# Designing a minibinder against a Niastella DUF3805 protein

The target is a DUF3805 domain-containing protein from Niastella.

Target sequence: MISFLVPYLFIVLNHLNINNVPMNEFELPKTWTKDFTITYSFSTTKFKFSYDSCIYTIQPGISVPQTGVFAMTDPDRTEILKMMHELKVNTIKSKKTIAAVSDGWEKSLHFGVYVIEAGTSYTMSDTHKEIFSNACEYLHGFVLMKRSKTK

Starting binder: MEEEEEEEKYEDFTYEQALELRNEVFEDVKTEEELEALLKEYYEKHGNYDFLLAARYAFMNRRRREKEKEKEEQ

Computed backbone of the complex, before any changes:
């Protein structure tokens, strides 16, 4: 059996509005302090950006997960934080639905202690979905560009 | 019963490809729609999802820099 060019797999989100609204925007720090982290998680793909390093796991397709690490420089910390501010990630509101979904997906972003979760068990406005998606794709692309330099 | 298709091949994303994205995608692409069309074409031709993510990363950085320059010129 041969592989064909395959279009993207699309995941349909189940959107239920529960009105469990977070109160205020969290504060995204102006500078990256030594105790600040950004964490991304989606299935086996996981990143942890710390002050000095990023530890990552990626799984291209159904291949074996690949783990690596790279150093975080002052420009790296500045670039990522500026983009998160520009995207306004601190404004994302995600509400967990009561409905249980057995065949779903979940992504999460942590900015320090602030957690943003998205997926089939969560509701987000279209605007917030776009912000969340852009943040996730940016961080993922950042890791890929760093990995390409160390290969 | 078997549903297993052949695994998709996954071409690793190289540093040279990253440099090409930085230098070339930025020059010709003005809108999100143009970017998405280009990325779809590349994916259909190469099957490399990592290339798409790297391209979006590069485009987003360009957009941020352009907005910063606009603010400085006020």
């Amino acid at each position: 059996m041969i592989s064909f060019l395959v279009p993207y797999l699309f995941i349909v989100l189940n959107h239920l509005n529960i009105n469990n609204v977070p109160m205020n925007e969290f504060e995204l720090p102006k500078t990256w302090t030594k105790d600040f982290t950004i964490t991304y998680s989606f299935s086996t793909t996981k990143f942890k950006f710390s002050y000095d390093s990023c530890i990552y796991t990626i799984q291209p397709g159904i291949s074996v997960p690949q783990t690596g690490v790279f150093a975080m420089t002052d420009p790296d910390r500045t670039e990522i934080l500026k983009m998160m501010h520009e995207l306004k990630v601190n404004t994302i509101k995600s509400k967990k639905t009561i409905a249980a979904v057995s065949d779903g997906w979940e992504k999460s972003l942590h900015f320090g202690v602030y957690v943003i979760e998205a997926g089939t068990s969560y509701t987000m406005s279209d605007t917030h979905k776009e912000i969340f998606s852009n943040a996730c794709e940016y961080l993922h692309g950042f890791v890929l560009m760093k990995r390409s330099k160390t290969k | 019963m078997e549903e297993e298709e052949e695994e998709e091949k996954y071409e690793d994303f190289t540093y040279e490809q990253a440099l090409e994205l930085r230098n070339e995608v930025f020059e010709d692409v003005k809108t999100e729609e143009e970017l998405e069309a280009l990325l779809k074409e590349y994916y259909e031709k190469h099957g490399n999802y990592d290339f798409l993510l790297a391209a979006r990363y590069a485009f987003m950085n360009r957009r941020r820099r352009e907005k910063e320059k606009e603010k400085e010129e006020q």

Every structure and binding outcome here is a computed prediction, not a measurement.

## Helix 4 and its surroundings

Q: The starting binder is the reference. What follows from mutating it with Y15->E in helix 2, plus L53->Y and A54->V in helix 4?

A: The variant comes out ahead in the prediction and becomes the reference. Position 15 still touches target K149, now with a complementary charge, and Y53 keeps leucine's contacts with target E137, H140 and L144. As the pose shifts, position 54 moves from target M145 to L144, and binder F13 loses target M145 and S148. No single mutation can take the credit.

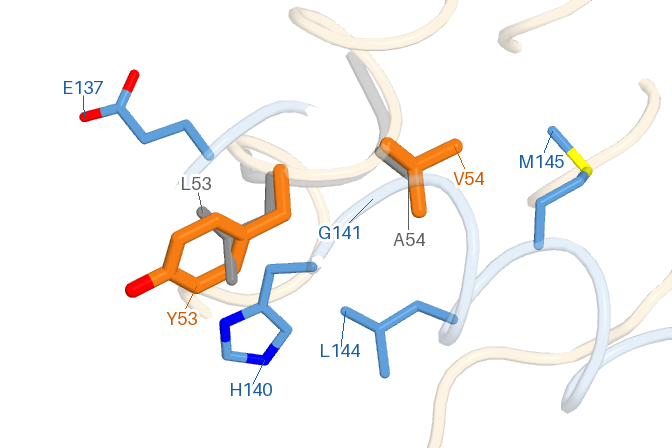
L53->Y and A54->V near target E137, H140, L144 and M145, with old side chains gray, new ones orange and target residues blue. In every panel, a dashed line is a polar contact in that particular model; some don't hold up in repeat predictions, and the text doesn't count them.

Q: How does the binder fare with F13->L in a loop, E15->R and R56->A in helix 4?

A: It comes out far behind, with no reliable predicted pose. Alanine cannot keep R56's salt bridge to target E137, and R15 would bring positive charge toward target K149. Either could matter, while F13 only grazed target S148.

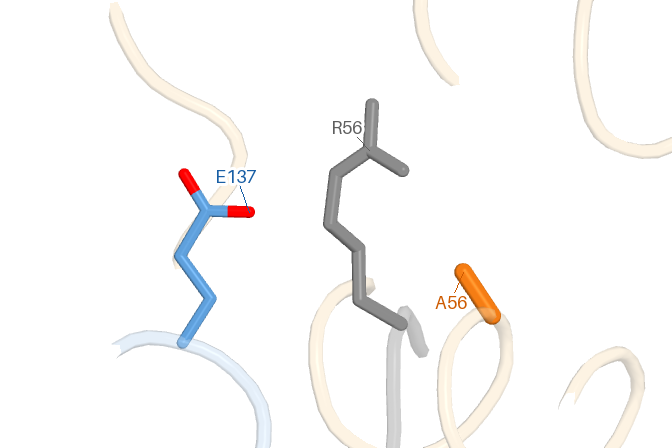
R56->A beside target E137, laid onto the earlier pose.

Q: What about Y53->M with V54->W?

A: The prediction puts this pair far behind and cannot place it confidently. Y53 lay against target E137, H140 and L144, and V54 against L144. Tryptophan may be too large for valine's space.

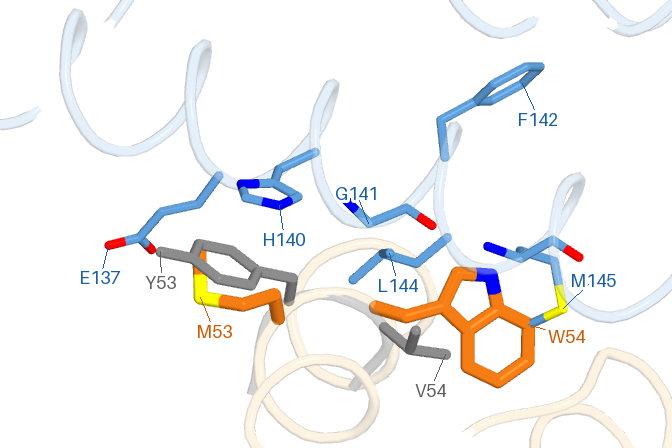
Y53->M and V54->W near target H140, L144 and M145, laid onto the earlier pose.

Q: How does E6->I in helix 1 do alongside M60->W in helix 4?

A: It comes out far behind, without a dependable pose. E6 had no steady contact, whereas M60 nestled among target M83, L87, N134 and Y138. A rigid ring plausibly fits there less well than flexible methionine.

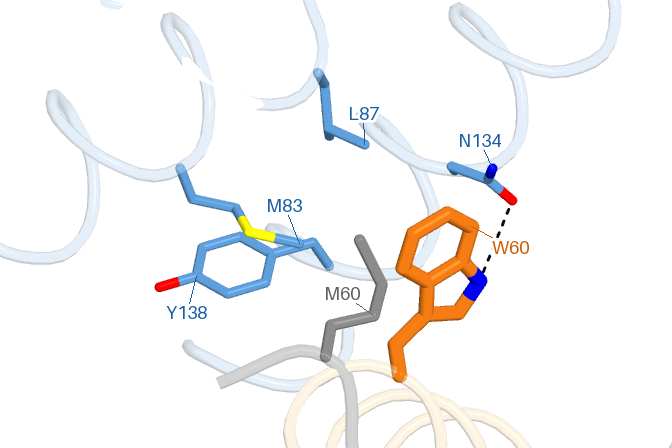
M60->W among target M83, L87, N134 and Y138.

## The polar edge at N134, E137 and H140

Q: Where do E32->K in helix 3 and Y53->H leave the design?

A: They put it ahead in the prediction, and both carry forward. Position 32, previously without a steady partner, hydrogen-bonds to target N134. H53 stays against target H140 and L144 while adding hydrogen bonds to E137 and H140. Binder M60 trades target L87 for E137. The new polar bonds may help, though their contributions cannot be separated.

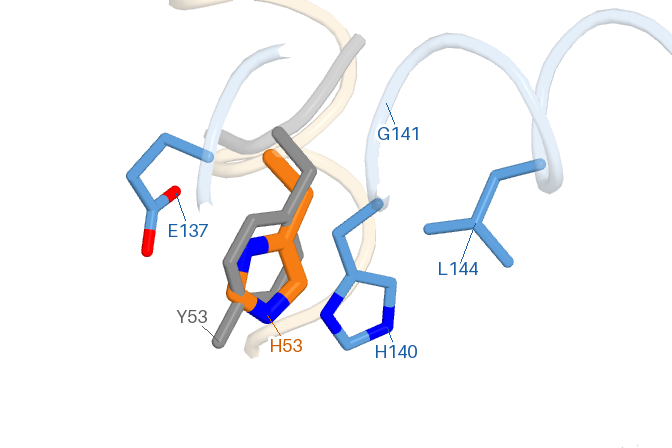
Y53->H beside target E137, H140 and L144.

Q: What happens with E8->I in helix 1, F13->V and E68->R in helix 4?

A: This variant lands far behind, and its placement is uncertain. E8 had no regular partner, and F13 made a backbone hydrogen bond to target S148. E68 formed a salt bridge with target K82, so reversing its charge is a plausible cause.

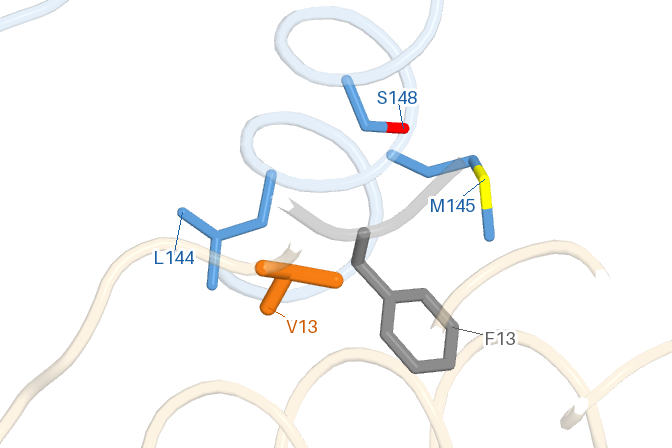
F13->V near target L144, M145 and S148.

Q: How does the loop mutation D12->E combine with H53->I?

A: The pair comes out about level in the prediction, and the reference stays. E12 preserves the salt bridge to target R147. I53 still rests against target H140 and L144 but loses histidine's hydrogen bonds, and binder R56 sits less closely against target E137. Those hydrogen bonds therefore seem dispensable, at least in this combination.

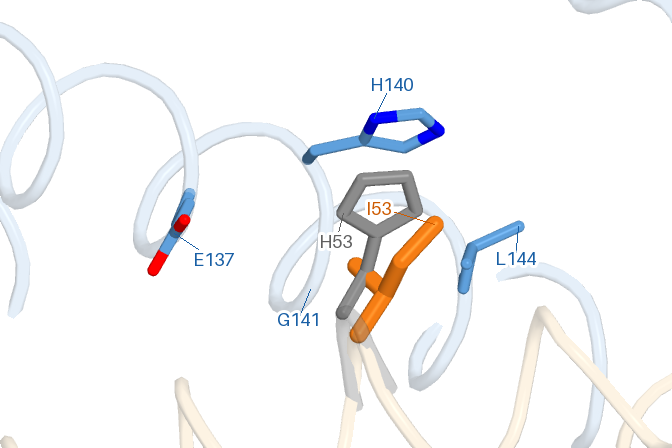
H53->I beside target E137, H140 and L144.

## Along helix 4

Q: What do L52->V and N61->L, both in helix 4, bring?

A: The design falls far behind, with no trustworthy predicted pose. L52 only brushed target E137, but N61 hydrogen-bonded to target E79 and Y138. Leucine's side chain cannot do that and may leave those polar groups unsatisfied.

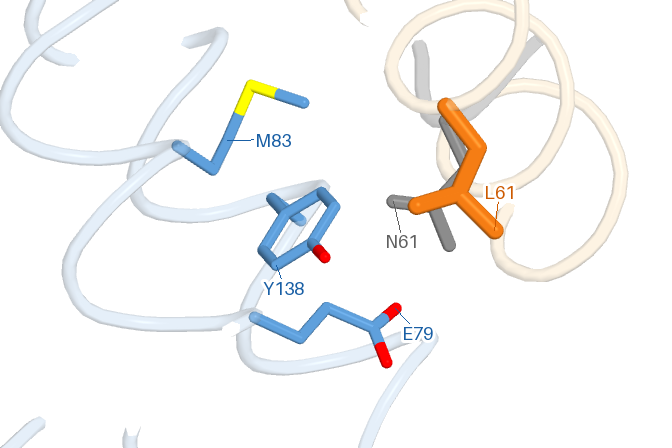
N61->L near target E79, M83 and Y138, laid onto the earlier pose.

Q: And E8->P with R64->K in helix 4?

A: These also come out far behind, leaving the pose unresolved. R64 lay against target K82 and M83, and lysine would retain its like charge near K82. E8 made no steady contact, but proline could disrupt helix 1.

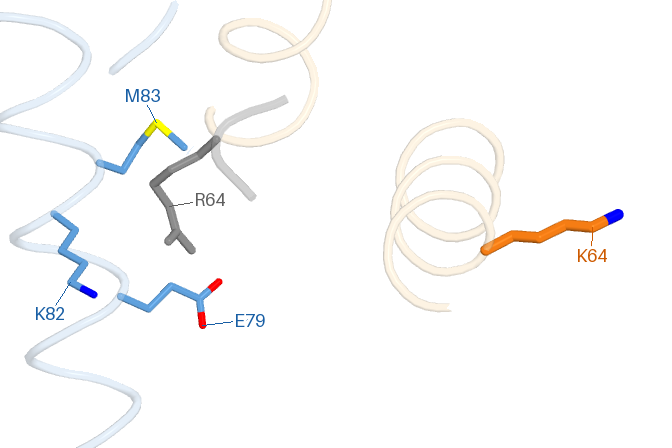
R64->K near target E79, K82 and M83, laid onto the earlier pose.

Q: What is the effect of A18->M in helix 2 with V54->F?

A: The prediction places it behind the reference. M18 keeps target M145 and adds L144, F54 switches from L144 to M145, and binder D12 gains target K151. However, binder H53 loses target L144, suggesting that the larger side chains crowd this patch.

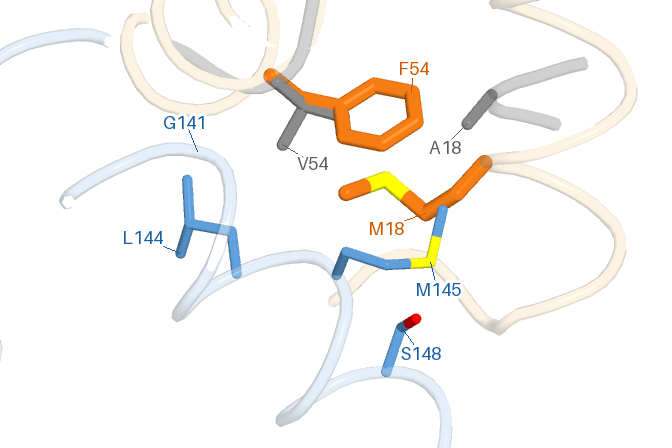
V54->F and A18->M around target L144, M145 and S148.

Q: How does K32->I fare with K67->Q in helix 4?

A: It comes out far behind, with no credible predicted pose. Isoleucine cannot supply K32's hydrogen bond to target N134, and neutral glutamine cannot make K67's salt bridge to target E86. Either loss could be responsible.

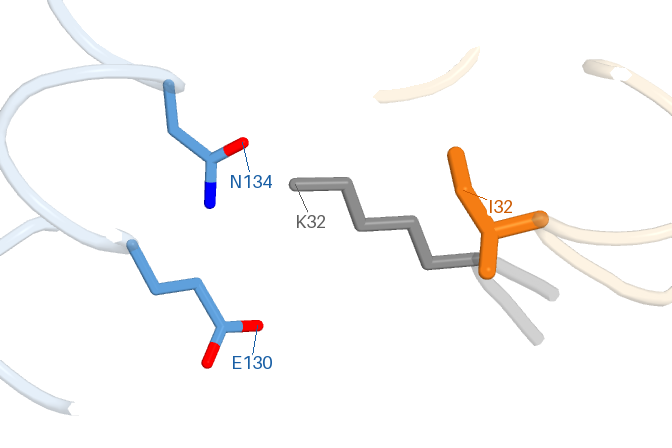
K32->I near target E130 and N134.

Q: What does R64->L do alone?

A: Leucine comes out ahead in the prediction, giving a new reference. It keeps the contacts with target K82 and M83, adds E86, and removes the positive charge beside K82. The gain belongs to this mutation, probably because it relieves repulsion while offering a nonpolar surface to M83.

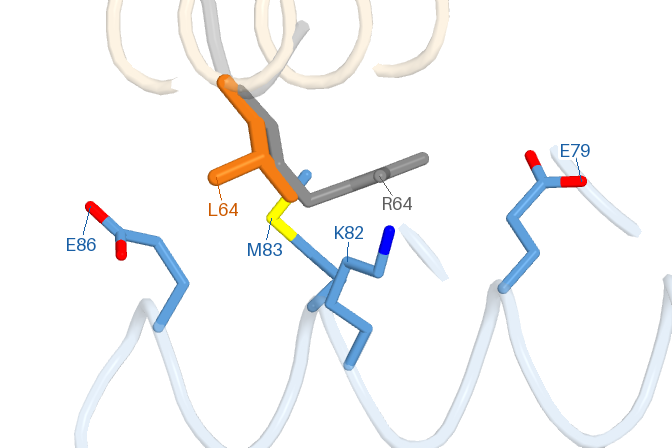
R64->L among target E79, K82, M83 and E86.

Q: What does L52->Y do alone?

A: Tyrosine comes out behind. Like leucine, it only skims target E137. Binder H53 makes a hydrogen bond to target H140 that the current reference lacks, but binder K32 loses its bond to target N134, which may explain the setback.

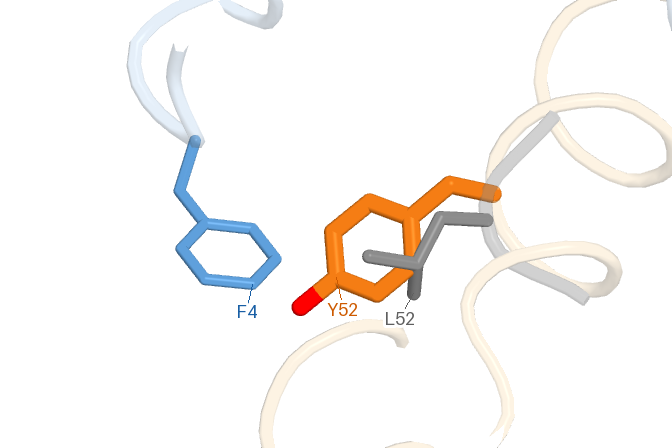
L52->Y near target F4, with the old binder laid onto the new pose.

## The M145 patch and the binder's periphery

Q: What comes of E11->I in a loop, together with V54->A?

A: The prediction moves ahead, and both mutations are kept. I11 gives up a faint contact with target K151. V54 had come to touch target L144 and M145, while alanine touches only M145. Binder F13 gains target M145, binder Y57 gains target E79, and binder H53 bonds to target H140. A smaller residue at 54 may let its neighbors settle closer, though this step does not isolate it.

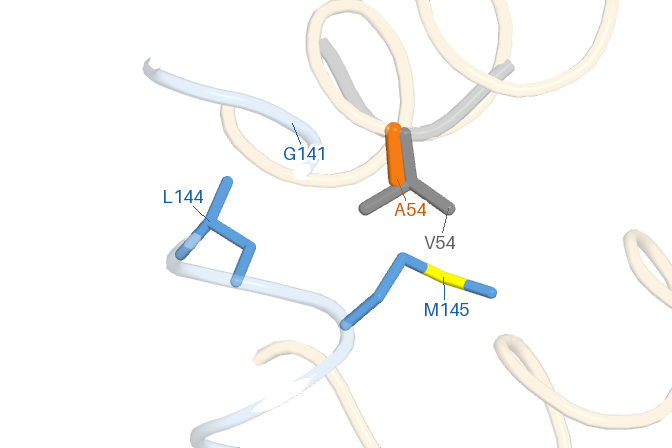
V54->A beside target G141, L144 and M145.

Q: How do E6->L and the loop mutation V25->I compare with the reference?

A: They come out ahead in the prediction and are carried forward. Neither position holds a steady target contact before or after, so the contacts do not explain the gain.

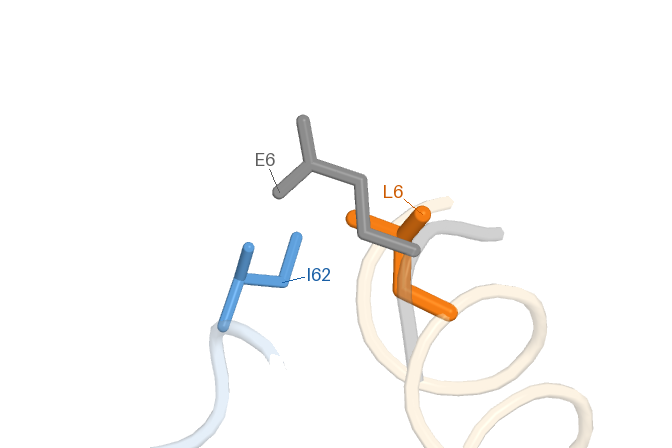
E6->L near target I62.

Q: What results from H53->Q with E68->Y?

A: The variant drops far behind and has no convincing pose. H53 hydrogen-bonded to target E137 and lay against H140 and L144, while E68 paired with target K82. Since isoleucine was tolerated at 53, the lost salt bridge is a reasonable suspect, though glutamine may also fit poorly.

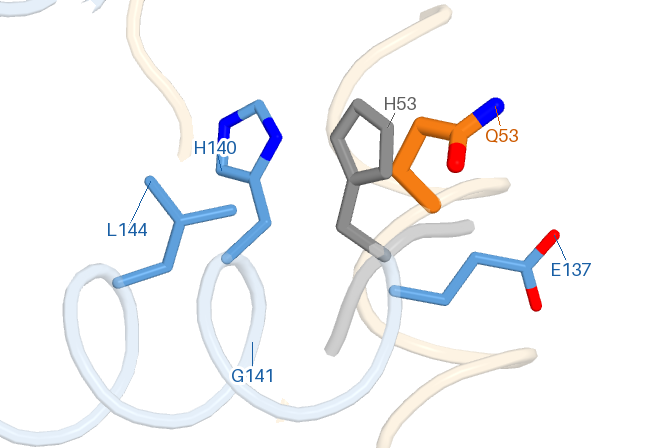
H53->Q beside target E137, H140 and L144.

Q: What about F13->T, A54->H and Y57->I in helix 4?

A: Together they come out far behind, with no settled predicted pose. F13 covered target L144, M145 and S148, A54 touched M145, and Y57 spanned Y138, G141, F142 and M145. Losing both aromatic rings while enlarging position 54 probably spoils the fit around M145.

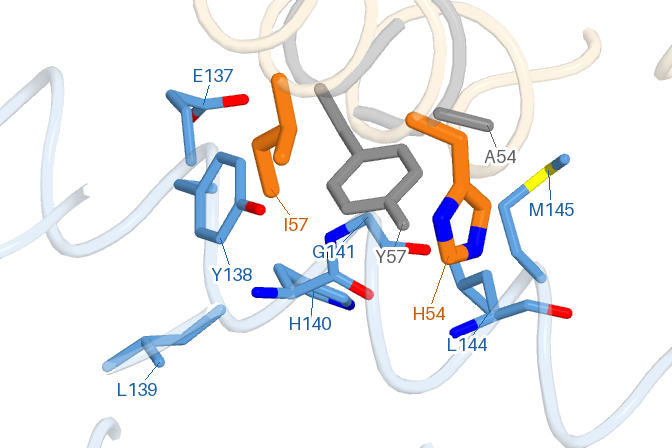
Y57->I and A54->H near target Y138, G141, L144 and M145, laid onto the earlier pose.

## What this target wants

The best design is the reference reached with E6->L and V25->I. It also carries E11->I, Y15->E, E32->K, L53->H and R64->L, with alanine restored at 54. It comes out far ahead of the start in the prediction, with a confidently modelled interface.

Final binder: MEEEELEEKYIDFTEEQALELRNEIFEDVKTKEELEALLKEYYEKHGNYDFLHAARYAFMNRRLREKEKEKEEQ

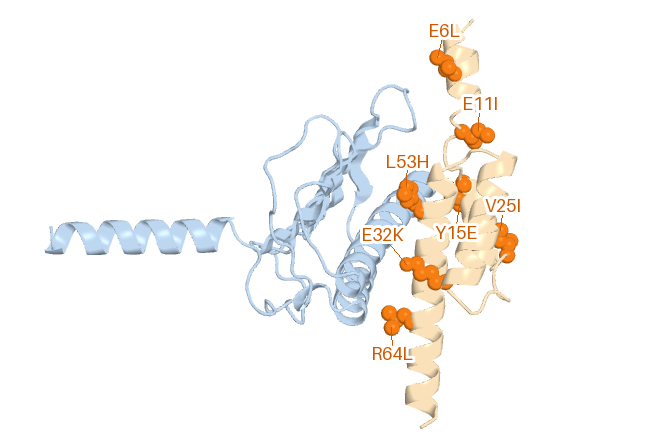
The final complex, target pale blue and binder pale orange, with side chains that differ from the start as orange spheres.

The predictions favor a binder whose helix 4 carries most of the interface. Aromatic Y57 and F13 surround target M145, with a small residue at 54. Flexible M60 sits between target M83 and Y138, and leucine suits position 64 beside target K82, the only gain isolated to one mutation. Position 53 accepts histidine or, with D12->E, isoleucine against target H140 and L144.

Around this core, the favored designs pair binder D12 with target R147, R56 with E137, K67 with E86, and E68 with K82. Binder K32 and N61 supply hydrogen bonds to target N134 and Y138.

The predictions argue against tyrosine at 52, bulky rings at 54 or 60, positive charge facing target K82, and removing the polar partners of target E86, N134 and Y138. Most of these cautions come from combined mutations, so they remain inferences.